# Mutating an antibody Fv against a bacterial endonuclease

The surface that the antibody covered on this bacterial endonuclease combined short strands, neighbouring helices and several loops. It mixed aromatic and aliphatic side chains with many arginines.

Target sequence: MSRRRKAPTGHVYLIHFQTRYRHAGHYLGFATDLEQRLDQHRAGRGARLLEVVGGAGIGWKVVRVWAGDRAFERTLKRRKKAPKRLCPICRGDTAYDDVDERGLRPPGMDGCGA

Starting heavy and light variable domains: VH: QVQLVQSGAEVKKPGSSVKVSCKASGYSFEYYEIHWVRQAPGQGLEWMGWIFVYFDSTQYNEKFKGRVTITADKSTSTAYMELSSLRSEDTAVYYCARGDTSLDYWGQGTTVTVSS VL: DIQMTQSPSSLSASVGDRVTITCKASQNISYFLAWYQQKPGKAPKSLISSASRLRSGVPSRFSGSGSGTDFTLTISSLQPEDFATYFCQQSYSLPFTFGQGTKVEIK

This is the structural model for those sequences.
Amino acid sequence: MSRRRKAPTGHVYLIHFQTRYRHAGHYLGFATDLEQRLDQHRAGRGARLLEVVGGAGIGWKVVRVWAGDRAFERTLKRRKKAPKRLCPICRGDTAYDDVDERGLRPPGMDGCGA
Amino acid sequence: QVQLVQSGAEVKKPGSSVKVSCKASGYSFEYYEIHWVRQAPGQGLEWMGWIFVYFDSTQYNEKFKGRVTITADKSTSTAYMELSSLRSEDTAVYYCARGDTSLDYWGQGTTVTVSS
Amino acid sequence: DIQMTQSPSSLSASVGDRVTITCKASQNISYFLAWYQQKPGKAPKSLISSASRLRSGVPSRFSGSGSGTDFTLTISSLQPEDFATYFCQQSYSLPFTFGQGTKVEIK
């Protein structure tokens, strides 16, 4: 029996690839420390898919973040189309270049083009 | 234009239940959360819970667990919050709000008064 | 639960003043913080998300800053329409929680 009764605090996050790698356009992940996990991904020490995507010269950005646990992550992963349908870029709500990196900052930070 | 329109004010007796509706328009209802937040007279805001409509998945503030039920009907783009076993301290304005990381659009509020 | 403590609870200021409201979290919430404005009898209105992201249609005199545990909402030049109560809210972990509010009164 676990001595802890509550699931760990964490975040489920959705990554959009700038261009597809084979059939993959998105990555769903979970982290208890989102900033640290994203640093691992960018350094090529995280998920294998993101390592390969980065090695192919494909940029990626975090486009959604939810407070939750691994059970919530599994709920999101049960539907193969969920990443595309939940992605604001794929829905046309924002452009890739307007999304702030890591999803920890507002989209469109450089809106000073005027 | 995103809009959330709530049902009208209600007067309830202690021990009864209330169900507040929140009709959404101007966006793809299925792909965003609906949150419920209440505000007692002269007090701050209190988060009650949320539904992630796409998965019909809910999370509740443990303070209200057992008394609150949040549901959604995708076909009418309407969310509902039902609070049971009402007490006088449940007198408040109840808001629905759309969100993903913050509560970006709010309904107009529904006043629920619990009195004998 | 993460407690959100705002300071001050109320303040009075003149039109044109710079107003600063602080919000302190009981633990690190990164930048998962939002600010809302509420006028009497009205629903809250979103001003700032992700600590510093100004919502579309919100006047540029509003700005947010901070990360971790200490956050600030600034109104650079107070206007008569800024009379309201302001709330911070964390979205780092469940349950989401709000600060107790800061009432801003115009002299």

Residues are numbered sequentially along each chain, rather than by an antibody convention. All structures and binding outcomes came from computation, and none was measured. Each candidate was compared with the template, the best design up to that point.

## Heavy F55E and T101S, light S50R

Heavy Phe55 lay against target Thr75, Leu76, Arg79, Ala82 and Leu86. Heavy Thr101 had no stable contact, and light Ser50 grazed target Leu104 and Pro106. The variant gave about the same predicted affinity, so the template stayed.

Glu55 formed salt bridges with target Arg78 and Arg79, perhaps offsetting the lost hydrophobic packing. The other new side chains made only marginal contact.

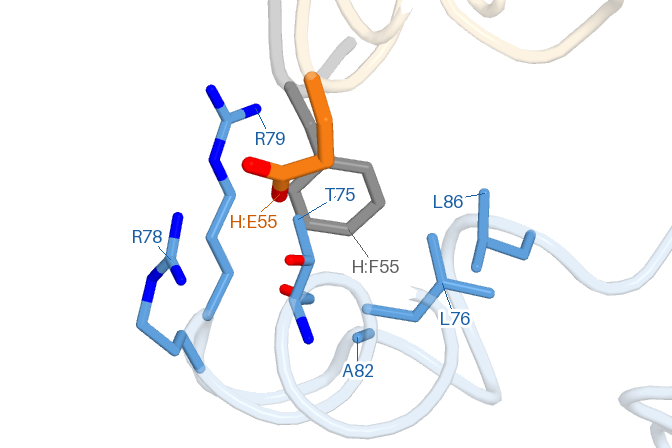
Heavy F55E near target Thr75, Leu76, Arg78 and Arg79, with the old side chain gray, the new one orange and target residues blue. The close-ups each come from a single predicted structure, whose polar contacts are dashed; only those that persist from model to model count as bonds in the text.

## Heavy Y54R, light Y31D and F32M

Heavy Tyr54 rested on target Ala82, Arg85 and Leu86. Light Tyr31 met target Leu104 and Arg105, while light Phe32 covered His11, Val65 and Leu104. With these mutations, the antibody was predicted to bind far worse, and they were dropped.

The complex could not be placed reliably, leaving no contacts to interpret. Removing three aromatic rings together may have cost too much packing.

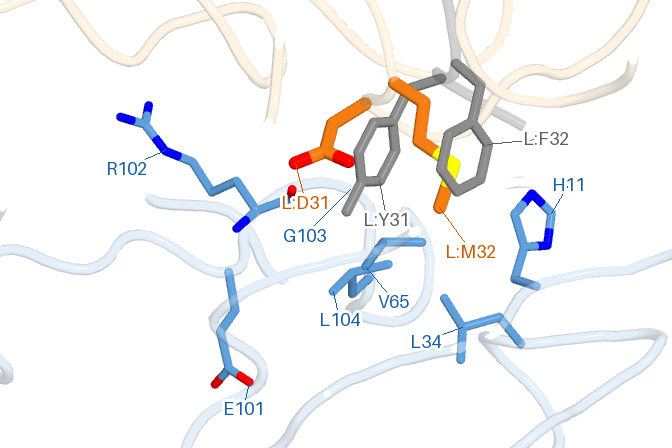
Light Y31D and F32M near target His11, Val65 and Leu104.

## Heavy Y54I, light F32W and R53I

Heavy Tyr54 and light Phe32 had the contacts just described, and light Arg53 leaned on target Pro107. Carrying these mutations, the antibody was expected to attach far less firmly, and the template stood.

Ile54 merely brushed target Arg79, Trp32 kept His11 and Val65 but lost Leu104, and Ile53 met Gly103. Lost helix packing at heavy 54 was a plausible cause, though it was not isolated.

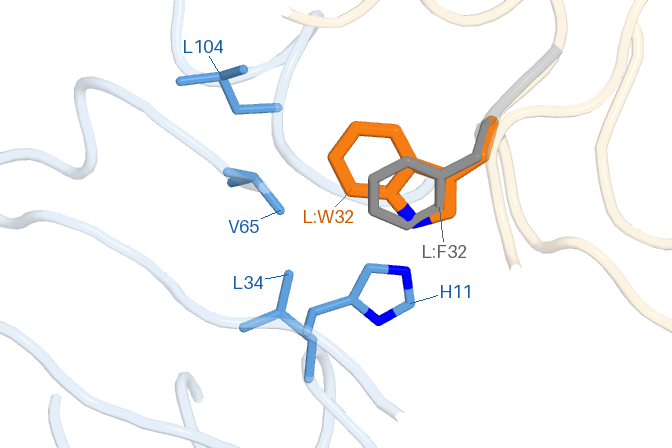
Light F32W beside target His11, Leu34, Val65 and Leu104.

## Heavy Y32P, F52V and S57T, light Y92L

Heavy Tyr32 hydrogen-bonded to target Arg91 and Asp93. Heavy Phe52 sat against target Trp66, Phe72 and Leu86, and heavy Ser57 grazed Phe72. Light Tyr92 contacted target His11. Introduced together, the mutations compromised predicted affinity and were discarded.

The antibody shifted. Pro32 had no lasting contact, Val52 and Thr57 reached only Phe72, and Leu92 retained His11. The missing heavy-chain rings probably mattered, since proline cannot replace tyrosine's hydrogen bonds and valine fills less space than phenylalanine.

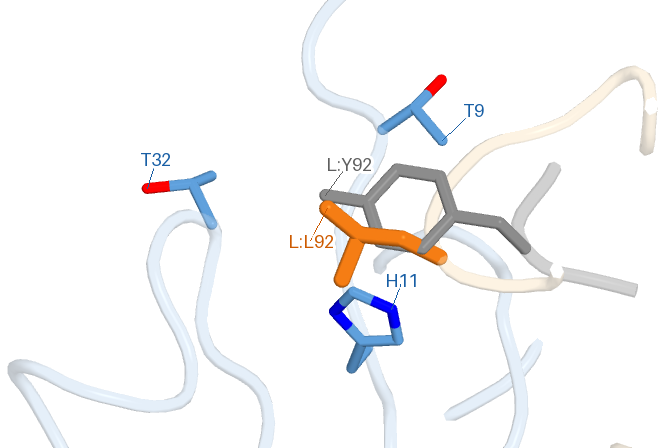
Light Y92L near target Thr9, His11 and Thr32.

## Light S91M

Light Ser91, in CDR-L3, only skimmed target Ala67. In the S91M variant, modelled binding was stronger than in the template, and this candidate replaced it.

Met91 itself made no persistent target contact. Elsewhere, heavy Asp100 gained a salt bridge with target Arg102, and heavy Tyr32 settled against target Asp93. The benefit therefore seemed indirect, perhaps through repositioned loops.

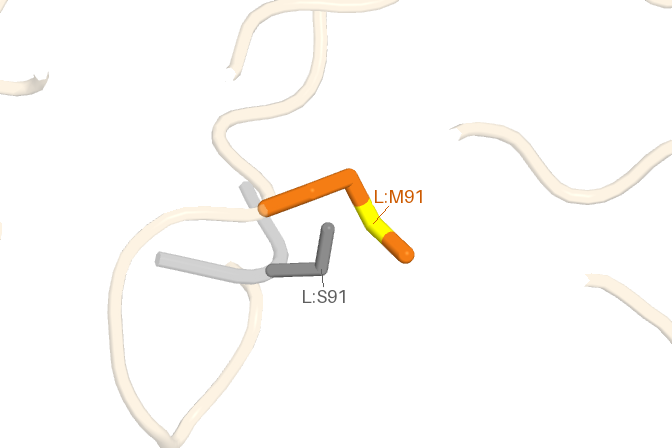
Light S91M, with no target residue close enough to be drawn.

## Heavy E33Q

Heavy Glu33 formed a salt bridge with target Arg64 and a hydrogen bond with Trp66. The predicted effect of E33Q on binding was neutral, so the template was retained.

Gln33 barely reached Trp66. The antibody moved, and heavy Asp100 took over the bridge to Arg64. One acidic partner apparently substituted for another.

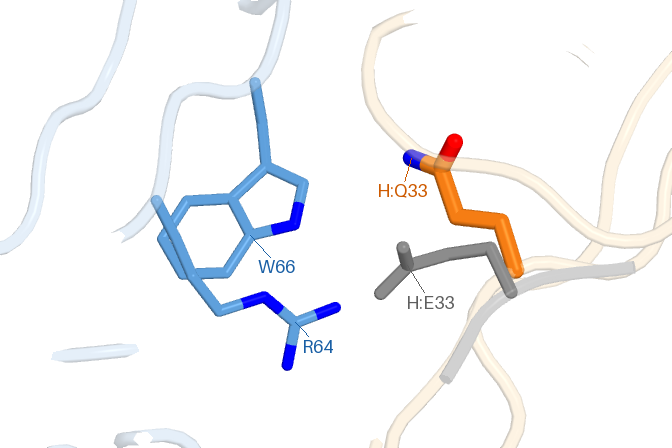
Heavy E33Q beside target Arg64 and Trp66.

## Heavy S57A

Heavy Ser57, in CDR-H2, had no stable target contact in this template. The S57A variant showed a loss of predicted affinity and was set aside.

Ala57 made no contact either, but the antibody shifted and lost the interactions gained with Met91. Heavy Lys74 also approached the like-charged target Arg79. These changes may account for the loss, although why a missing hydroxyl caused them was unclear.

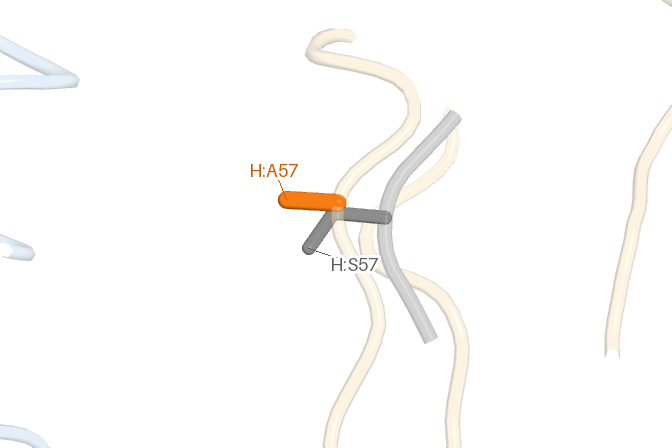
Heavy S57A, with no target residue within drawing distance.

## Heavy E33Q and S57A, light M91S

Heavy Glu33 engaged target Arg64 and Trp66, while heavy Ser57 and light Met91 had no lasting contacts. With both heavy mutations made and light 91 returned to serine, the antibody was predicted to bind better. This became the template.

The backbone of Ser91 hydrogen-bonded to target His11, and heavy Asp100 bridged to Arg64. Gln33 and Ala57 touched the target only lightly. Neither heavy mutation had helped alone alongside Met91, so their effects appeared to depend on context.

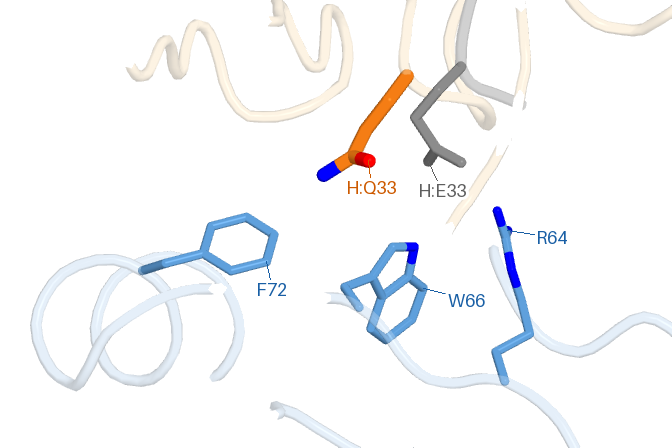
Heavy E33Q near target Arg64, Trp66 and Phe72.

## Heavy Y54R, F55I and T101V, light S50D

Heavy Tyr54 and Phe55 together covered the target's helical patch from Thr75 to Leu86. Heavy Thr101 rested on target Val65, and light Ser50 brushed the loop around Leu104. Carrying the four mutations, the antibody attached less firmly in the prediction, and the template remained.

Arg54 sat near target Arg79 and Arg85, where repulsion was likely. Ile55 lost Ala82 and Leu86 but reached Phe72. Val101 added Trp66, and Asp50 stayed peripheral.

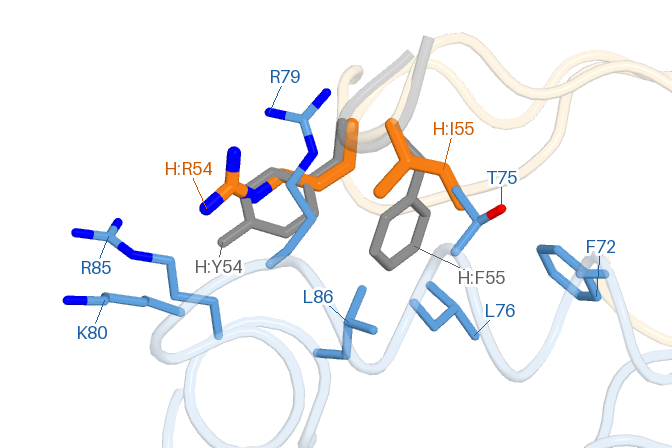
Heavy F55I and Y54R near target Phe72, Leu76, Arg79 and Arg85.

## Heavy D100N

Heavy Asp100, in CDR-H3, formed a salt bridge with target Arg64 and both hydrogen-bonded to and lay against Trp66. Introduced alone, D100N lowered the computed affinity and was not kept.

Asn100 preserved the Trp66 contacts but offered Arg64 only a hydrogen bond. Because the two side chains are nearly identical in shape, this pointed to the negative charge as the useful feature.

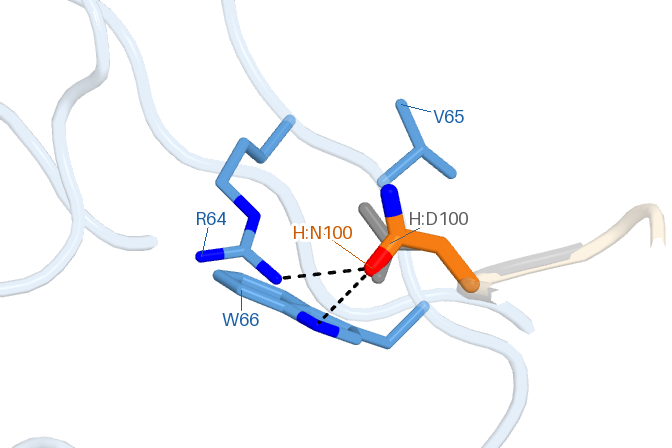
Heavy D100N beside target Arg64, Val65 and Trp66.

## Light S93T

Light Ser93 grazed target Thr9. In the S93T variant, predicted binding was about as strong as in the template, which stayed.

Thr93 made the same faint contact, suggesting that an extra methyl group had little to act on at this edge.

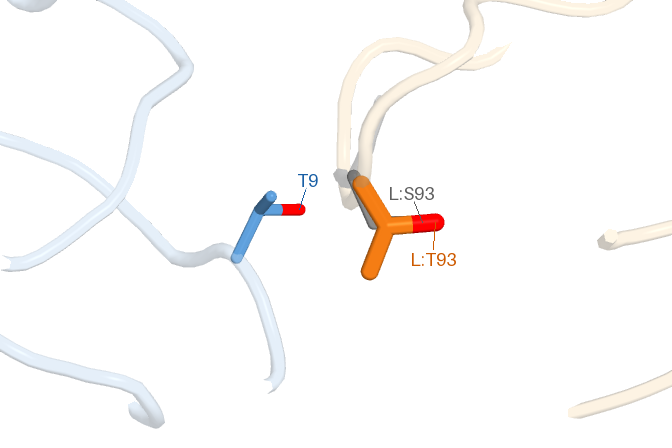
Light S93T next to target Thr9.

## Light Y31H

Light Tyr31 hydrogen-bonded to target Glu35 and the Leu104 backbone, and lay along Leu104 to Pro106. The effect of Y31H on modelled binding was neutral, leaving the template unchanged.

His31 lost those hydrogen bonds and rested on target Pro106 and Pro107, while light Arg53 gained Gly103. This loop seemed to accept alternative contacts.

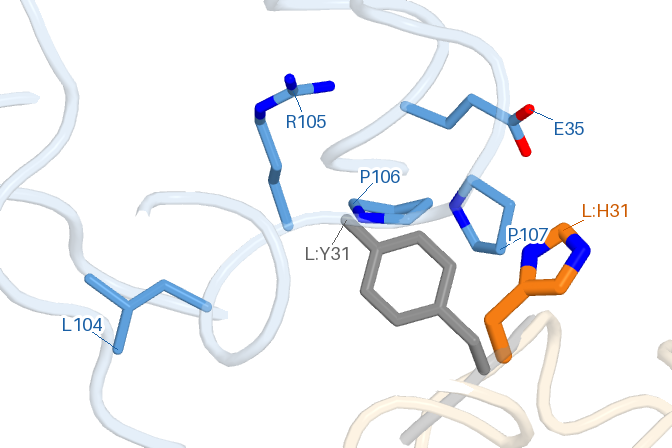
Light Y31H near target Glu35 and the Leu104 to Pro107 loop.

## Heavy S28D and Q59N, light Y31R and S50Y

Heavy Ser28 hydrogen-bonded to target Arg91, and heavy Gln59 had no stable contact. Light Tyr31 spanned target Glu35 and the Leu104 loop, which light Ser50 only skimmed. The variant brought a predicted affinity gain and became the template.

Asp28 formed a salt bridge with target Arg91, while Asn59 remained uninvolved. Arg31 hydrogen-bonded to the target Gly103 backbone, and Tyr50 covered Gly103 and Leu104. Light Arg53 also engaged target Asp100 and Arg102. The new charge pair and loop contacts could both have contributed, but no mutation was tested alone.

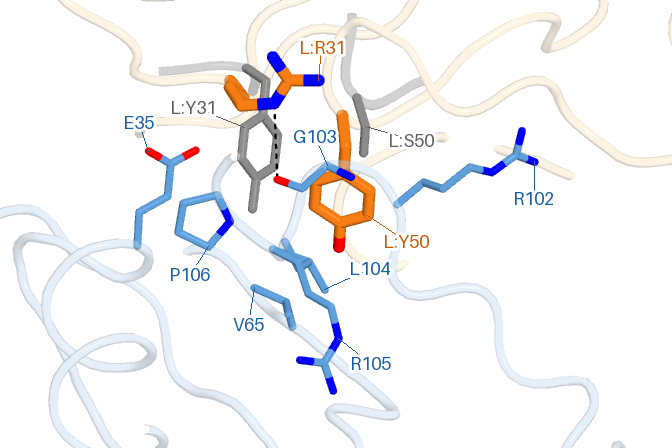
Light Y31R and S50Y near target Arg102, Gly103 and Leu104.

## Light Y92W

Light Tyr92 now only brushed target Thr9, Gly10, His11 and Thr32. With Y92W, the antibody was expected to bind about equally well, so the template held.

Trp92 leaned on His11, but the larger ring apparently added little at this margin.

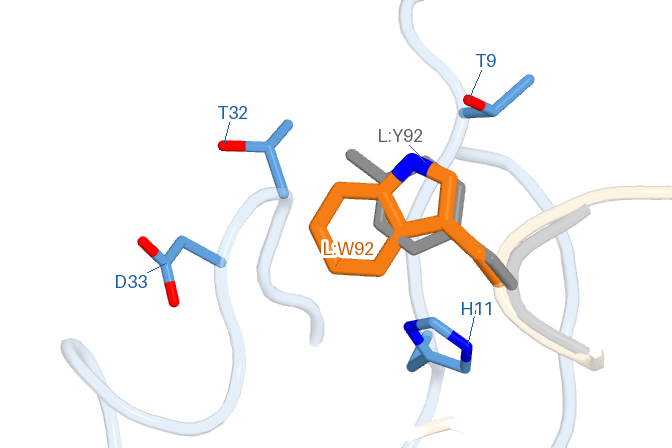
Light Y92W near target Thr9, His11, Thr32 and Asp33.

## Light Y92F

The template's light Tyr92 made those same glancing contacts. Carrying Y92F, the antibody attached with similar predicted firmness, and tyrosine was retained.

Phe92 still skimmed target Gly10, His11 and Thr32, implying that the hydroxyl was dispensable.

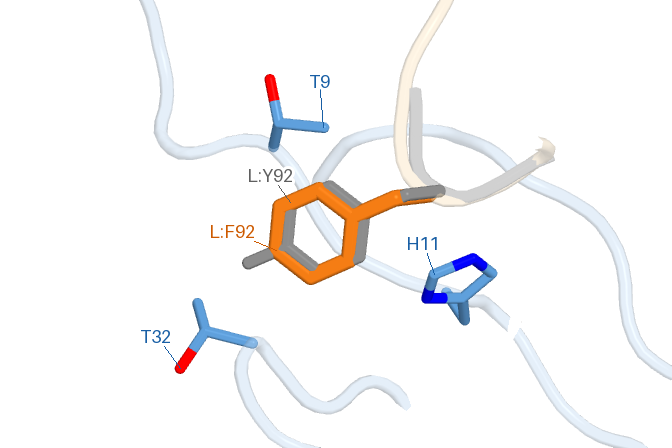
Light Y92F near target Thr9, His11 and Thr32.

## Heavy D28Q, Y31G and F55E, light Y92T

Heavy Asp28 paired with target Arg91, and heavy Tyr31 lay against Arg85, Leu86 and Arg91. Heavy Phe55 covered the helical patch, while light Tyr92 remained peripheral. Together, the mutations reduced predicted affinity and were dropped.

The antibody shifted. Gln28 offered Arg91 only a hydrogen bond, Gly31 kept just a backbone bond to target Arg64, and Thr92 stayed marginal. Glu55 bridged to Arg79 but lost Leu76, Ala82 and Leu86. Since an earlier candidate had tolerated F55E, the combined losses were a likelier cause than that mutation alone.

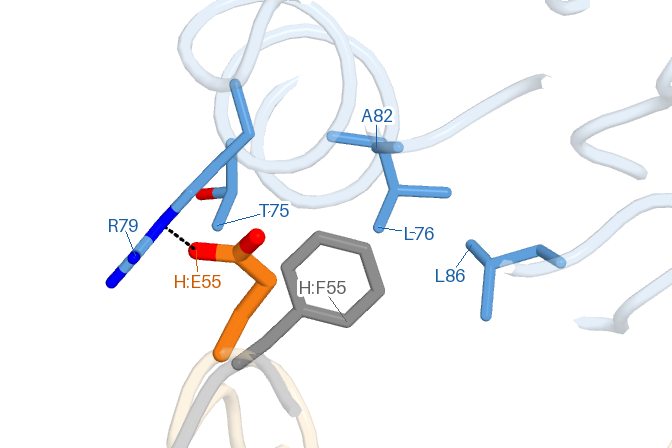
Heavy F55E near target Thr75, Leu76, Arg79, Ala82 and Leu86.

## What the predictions favored

The best design carried heavy S28D, E33Q, S57A and Q59N with light Y31R and S50Y. It was predicted to bind far better than the starting antibody, with a confidently modelled interface.

Final sequences: VH: QVQLVQSGAEVKKPGSSVKVSCKASGYDFEYYQIHWVRQAPGQGLEWMGWIFVYFDATNYNEKFKGRVTITADKSTSTAYMELSSLRSEDTAVYYCARGDTSLDYWGQGTTVTVSS VL: DIQMTQSPSSLSASVGDRVTITCKASQNISRFLAWYQQKPGKAPKSLISYASRLRSGVPSRFSGSGSGTDFTLTISSLQPEDFATYFCQQSYSLPFTFGQGTKVEIK

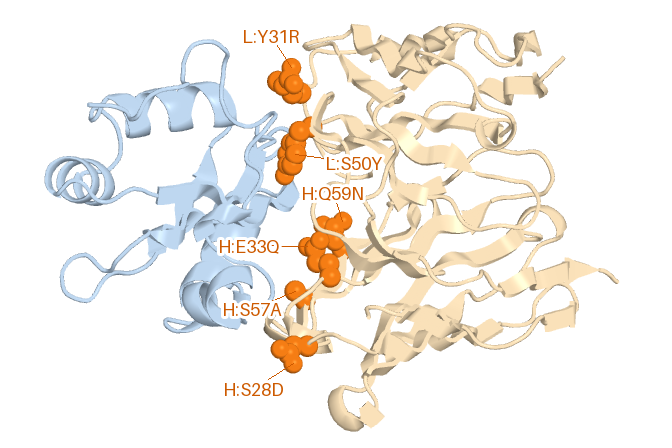
The final complex, with the target pale blue, the binder pale orange and side chains that differ from the start shown as orange spheres.

The predictions favored acidic partners for the target's arginines. The clearest case was heavy Asp100 facing Arg64, with heavy Asp28 facing Arg91 supported only in combination. Aromatic residues at heavy 31, 52, 54 and 55 covered the target from Trp66 and Phe72 through Leu86, and heavy Tyr32 hydrogen-bonded to Asp93.

On the light chain, the favored arrangement put Phe32 against target His11, Tyr50 against Gly103 and Leu104, and arginines at 31 and 53 within hydrogen-bonding reach of that loop's backbone. Light 92 and 93 tolerated conservative changes without predicted gain.

The modelled results argued against neutralizing heavy Asp100, placing positive charge beside target Arg79 and Arg85, or removing several interface rings at once. Every candidate lacking heavy Tyr54 was predicted to bind worse, although each also carried other mutations.